Side-chain replacements in a minibinder against Streptococcus uberis GTP pyrophosphokinase

The target was GTP pyrophosphokinase from Streptococcus uberis, possibly a single domain of it.

Target sequence: MENKDKTVGNFFLRVNQINKVITDEYPEVKRLKDKTLSSHSLGCTSQQIDIPKIEKFILTINQINLAITDEYFEVVGLNDKVLIRDYFETTLHDIDVQEIIKLRLVFHESLNDYLMKTMTGDLPLLYRVKSSERIQKKIKQNISEGGKDIKEILNDILGFRLILNSSLIEELLINFERFKKEYGLINLISYEQKDYRGLHLYFEQVGCLPWELQIWDEKDLLSNIEYKRYVHK

Starting binder sequence: MKVTLESLKKLKEIFDQALENYPNFSGIKSFIEEGFDMIEEAIEEDGSEDSEEVQEKMQSMYDFVFGILAIYLGEKQVLKLFLQ

All structures and binding outcomes described here were computed, and none was measured.

The first design applied E41D/L73W to the starting binder, which served as the initial baseline. Binder E41, in helix 2, had formed a salt bridge with target K4, and binder L73, in helix 3, a main-chain hydrogen bond with target L125. The predicted interface was about as good as that of the baseline, which was retained. The shorter D41 kept the salt bridge, whereas W73 only grazed target L125, suggesting that the larger ring added little.

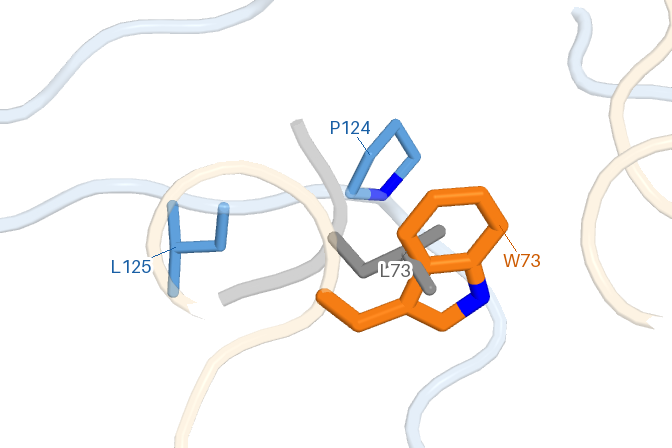
L73W beside target P124 and L125, with the old side chain in gray, the new one in orange and target residues in blue. Here and below, any dashes link polar atoms that lie close in one sampled model; the description keeps to bonds found in a majority of the models.

M1D/K76E changed binder M1, which had rested on target L37, and binder K76 in helix 4, which had lain against target M116 and M119 and hydrogen-bonded to the M119 backbone. The modelled hold on the target was neither firmer nor looser, and the pair was not kept. D1 had no stable partner, and E76 retained the packing without the hydrogen bond, so the lost contacts appeared dispensable.

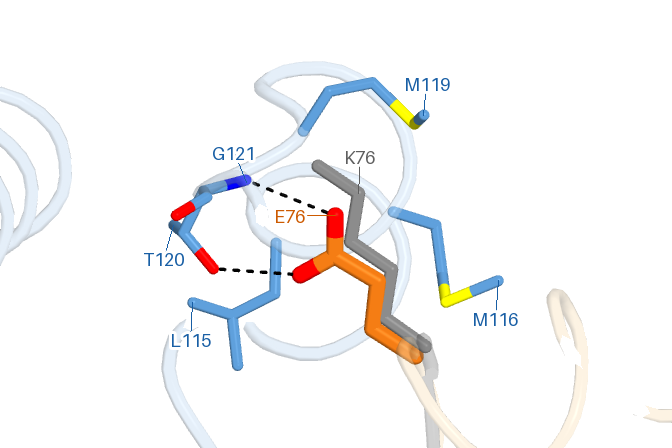
K76E with target L115, M116, M119, T120 and G121.

In N24G/I71L, binder loop residue N24 had only brushed target E218, while binder I71 in helix 3 had contacted target I22 and Y26. The replacements greatly reinforced the predicted interaction, and this design became the baseline. L71 kept both partners and also reached target L126, and binder A18 and Y22 gained main-chain hydrogen bonds with target Q47. Leucine may have fitted the hydrophobic site better, and glycine may have let the loop settle, but the two contributions were not separated.

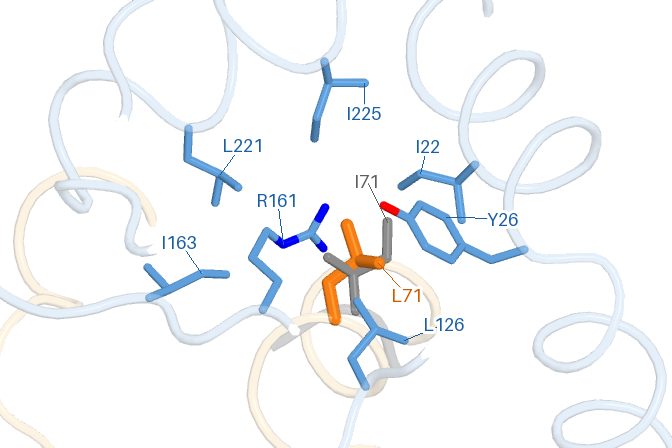
I71L among target I22, Y26, L126, I163 and I225.

I28E placed a carboxylate in binder helix 2, where isoleucine had leaned on target L222. The computed interface was worse than that of the baseline, and I28 was retained. The glutamate touched target L221 and L222, but the main-chain bonds to target Q47 disappeared. A negative charge beside two leucines and near target E218 was probably unfavorable.

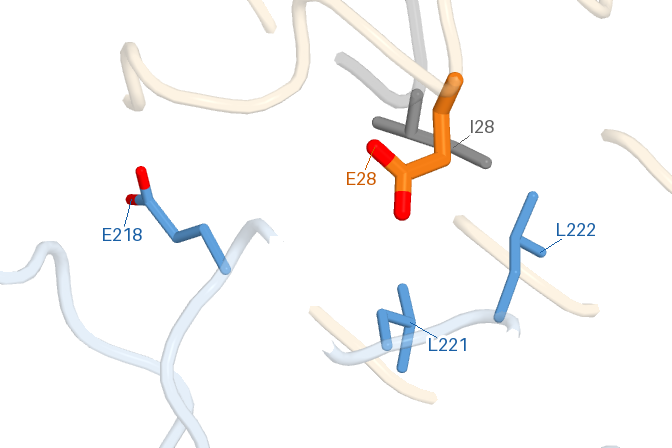
I28E with target E218, L221 and L222.

K80R altered a lysine in binder helix 4 that had made only glancing contact with target G121 and D122. Judged against the baseline, the predicted hold was essentially unchanged, and K80 stayed. Arginine merely skimmed target T120 and G121, consistent with a peripheral position.

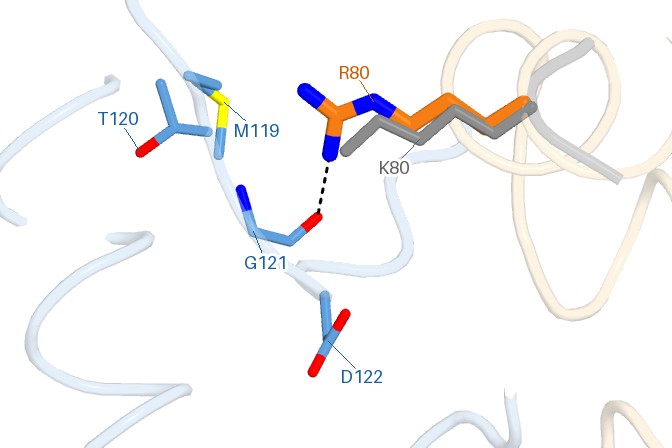
K80R near target M119, T120, G121 and D122.

G35W introduced an indole ring in binder helix 2, where glycine had lightly touched target F11 and F12. The replacement severely undermined the modelled interaction and was discarded. W35 lay against target F12, but the distant main-chain bonds to target Q47 were lost. The helix probably approached the target too closely to accommodate a large side chain without shifting the binder.

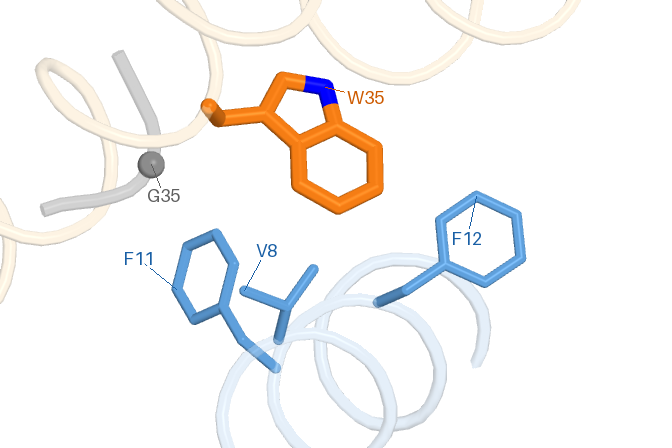
G35W with target V8, F11 and F12.

A70Y enlarged a residue in binder helix 3 whose methyl group had contacted target V29. The predicted interface was better than that of the baseline, and the replacement was carried forward with N24G/I71L. Y70 spread across target Y26, E28, V29, L32 and L126 and hydrogen-bonded to target E28. The ring probably covered a largely nonpolar surface that alanine had left open, with its hydroxyl suited to the acidic edge.

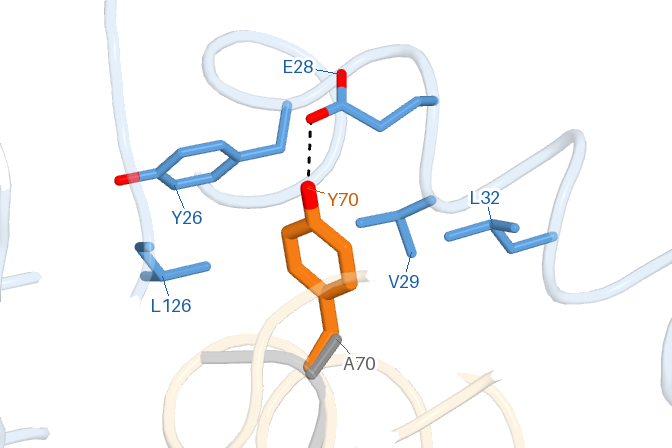
A70Y with target Y26, E28, V29, L32 and L126.

F31L/F82M exchanged two binder phenylalanines. F31 in helix 2 had sat among target F11, V15 and L222, and F82 in helix 4 had touched target T36 and bonded through its backbone to target S39. The computed hold was far looser, and the baseline stood. M82 preserved the contacts at its position, whereas L31 reached only target F11, and bonds to target S46 and Q47 were lost. Removal of the bridging ring at position 31 was the likelier cause, although neither replacement was examined alone.

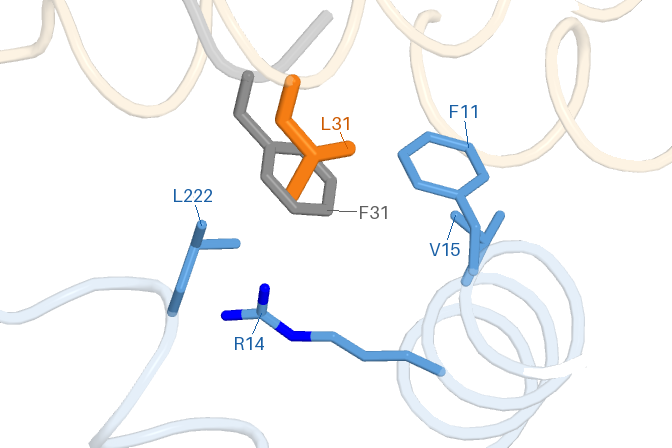
F31L with target F11, R14, V15 and L222.

L71A shortened the binder leucine that in this baseline contacted target I22, Y26, L126 and I225. The predicted interaction was greatly weakened, and L71 was kept. Alanine scarcely reached target L126 and I163, and the main-chain bonds to target Q47 again disappeared. This single replacement suggested that filling the hydrophobic site helped anchor the whole binder.

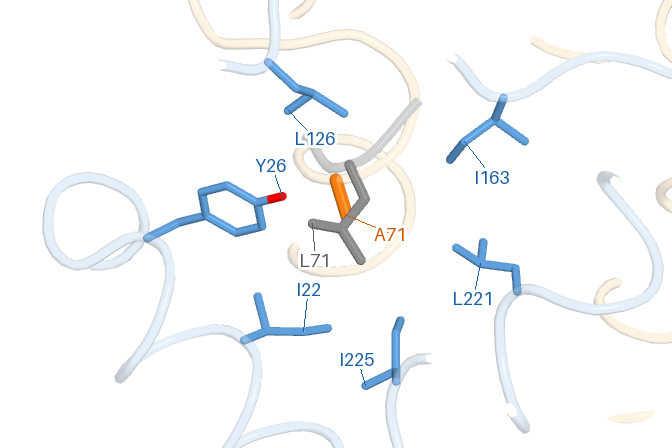
L71A among target I22, Y26, L126, I163 and I225.

M38L changed a methionine in binder helix 2 that had nestled against target V8, F11 and F12. The modelled interface was roughly equal to that of the baseline, which remained in place. Leucine engaged the same residues, so this patch seemed to accept either of two similarly sized nonpolar side chains.

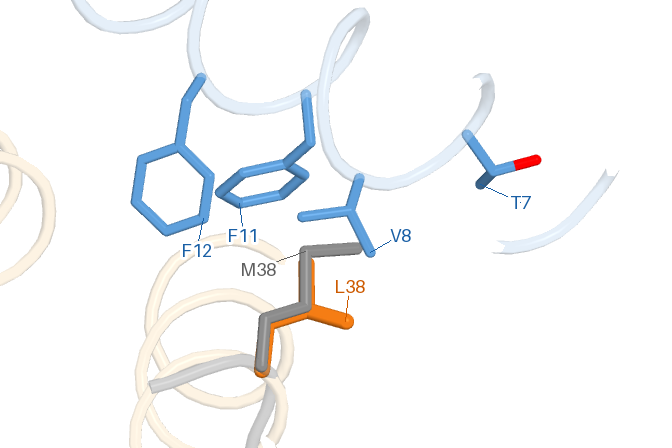
M38L with target T7, V8, F11 and F12.

Y22R/S60A combined changes in the binder loop and helix 3. Y22 had lain against target Q47, I49 and I163, with hydrogen bonds to the Q47 and I163 backbones, while S60 had touched target F12 and bonded to target N16 and N19. The predicted hold was looser than that of the baseline, and both replacements were dropped. R22 traded the tyrosine contacts for a salt bridge with target E218, and A60 lost the bond to target N16. The new charge pair apparently did not compensate, although the cost could not be assigned to one replacement.

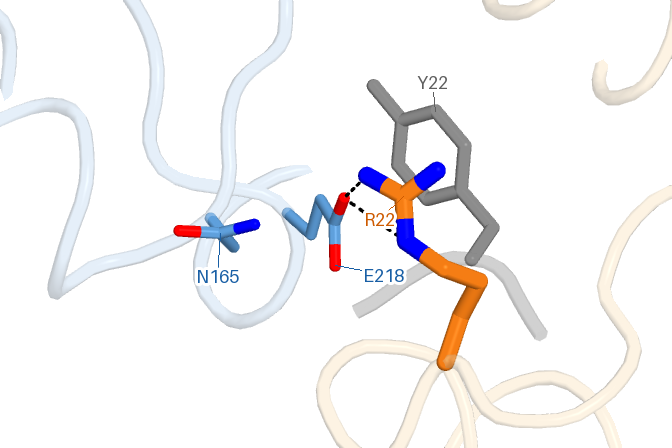
Y22R with target N165 and E218, the old binder being superimposed on the new pose.

Q77K added a positive charge in binder helix 4, where glutamine had hydrogen-bonded to target Q47 and touched target D122. The computed interaction was undisturbed, and Q77 was retained. Lysine kept both contacts and bonded to the backbone of target G121, while binder G27 lost its bond to target E218. The gain and loss may have offset each other.

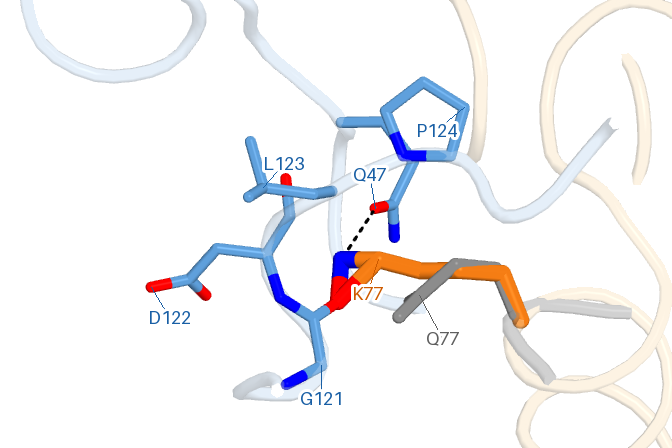
Q77K with target Q47, G121, D122, L123 and P124.

In F25L/K80H, binder F25 in helix 2 had only grazed target E218, and binder K80, in this baseline, target G43. The predicted interface was worse than that of the baseline, and the pair was not adopted. L25 still brushed target E218, H80 had no persistent partner, and binder Y22 lost its packing against target Q47. These small changes did not clearly explain the result.

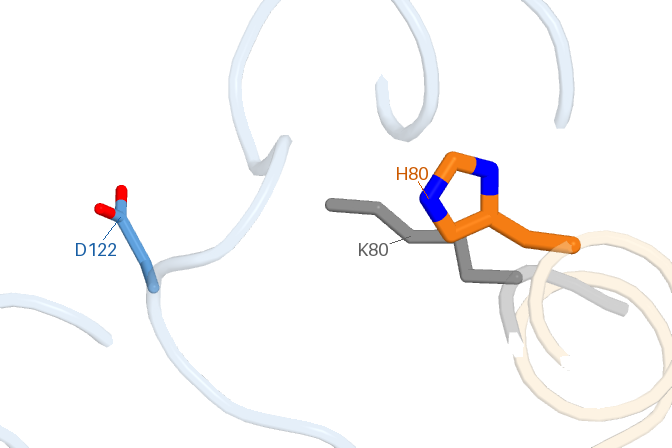
K80H with target D122.

S60Q lengthened the binder serine that had touched target F12 and hydrogen-bonded to target N16 and N19. The modelled hold was neither firmer nor looser, and the baseline was unchanged. Glutamine kept the backbone bond to target N19 and rested on N16 without bonding to it. The N16 bond thus appeared dispensable, which pointed to Y22R as the likelier liability in Y22R/S60A.

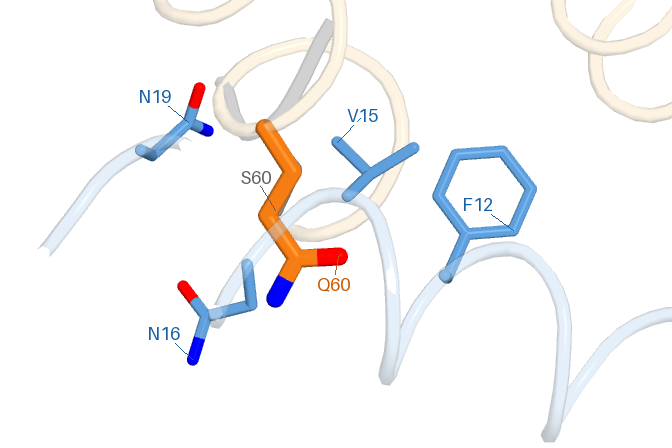
S60Q with target F12, V15, N16 and N19.

F64L replaced a phenylalanine in binder helix 3 that had contacted target V15, I18 and L222 and bonded through its backbone to target N19. The predicted interaction was largely unaffected, and F64 stayed. Leucine no longer reached target L222 but kept the other partners, which apparently sufficed.

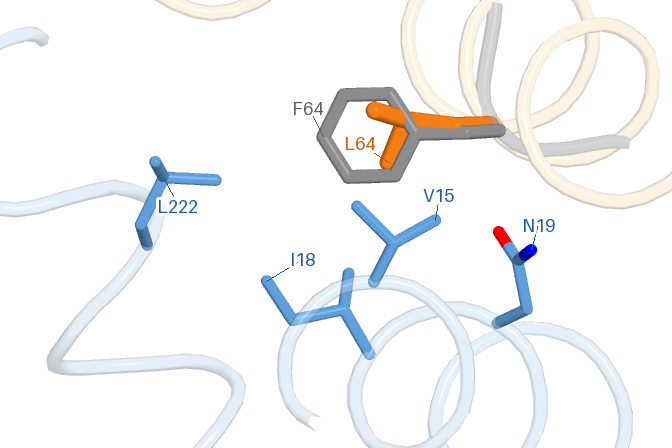
F64L with target V15, I18, N19 and L222.

The best design overall carried N24G/A70Y/L71 in place of the starting N24, A70 and I71, that is, the replacements N24G/A70Y/I71L. It was predicted to bind far better than the starting binder, and its interface was modelled with confidence.

Final binder sequence: MKVTLESLKKLKEIFDQALENYPGFSGIKSFIEEGFDMIEEAIEEDGSEDSEEVQEKMQSMYDFVFGILYLYLGEKQVLKLFLQ

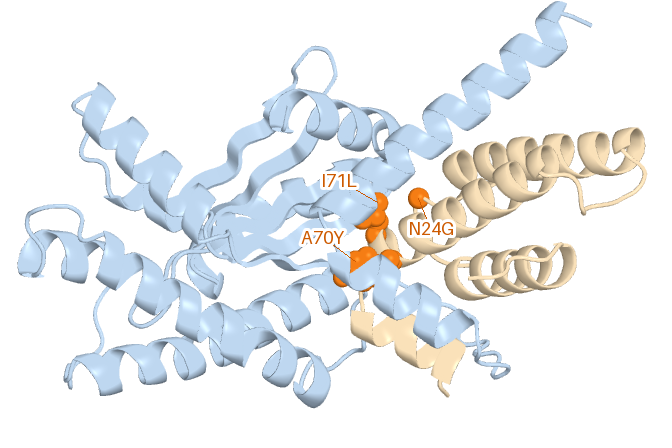
The final complex, with the target in pale blue, the binder in pale orange and the side chains that differ from the start as orange spheres.

Overall, the predictions favored a binder that filled the target's hydrophobic surfaces with closely fitting side chains. The clearest cases were leucine at binder position 71, against target I22, Y26, L126 and I225, and tyrosine at position 70, which covered the adjoining surface and bonded to target E28. Paired replacements suggested, less directly, phenylalanine at binder position 31 to span target F11, V15 and L222, and tyrosine at 22 and perhaps glycine at 24 to seat the loop. Main-chain bonds to target Q47 accompanied the large predicted gain and were lost in most of the weaker designs. Binder positions 38 and 64 accepted leucine, and the replacements examined at 1, 41, 73, 76 and 77, like S60Q and K80R, made little difference. The predictions disfavored a negative charge at binder position 28, a bulky ring at 35, truncation at 71, and the paired replacements that removed the aromatic rings at 22, 25 or 31.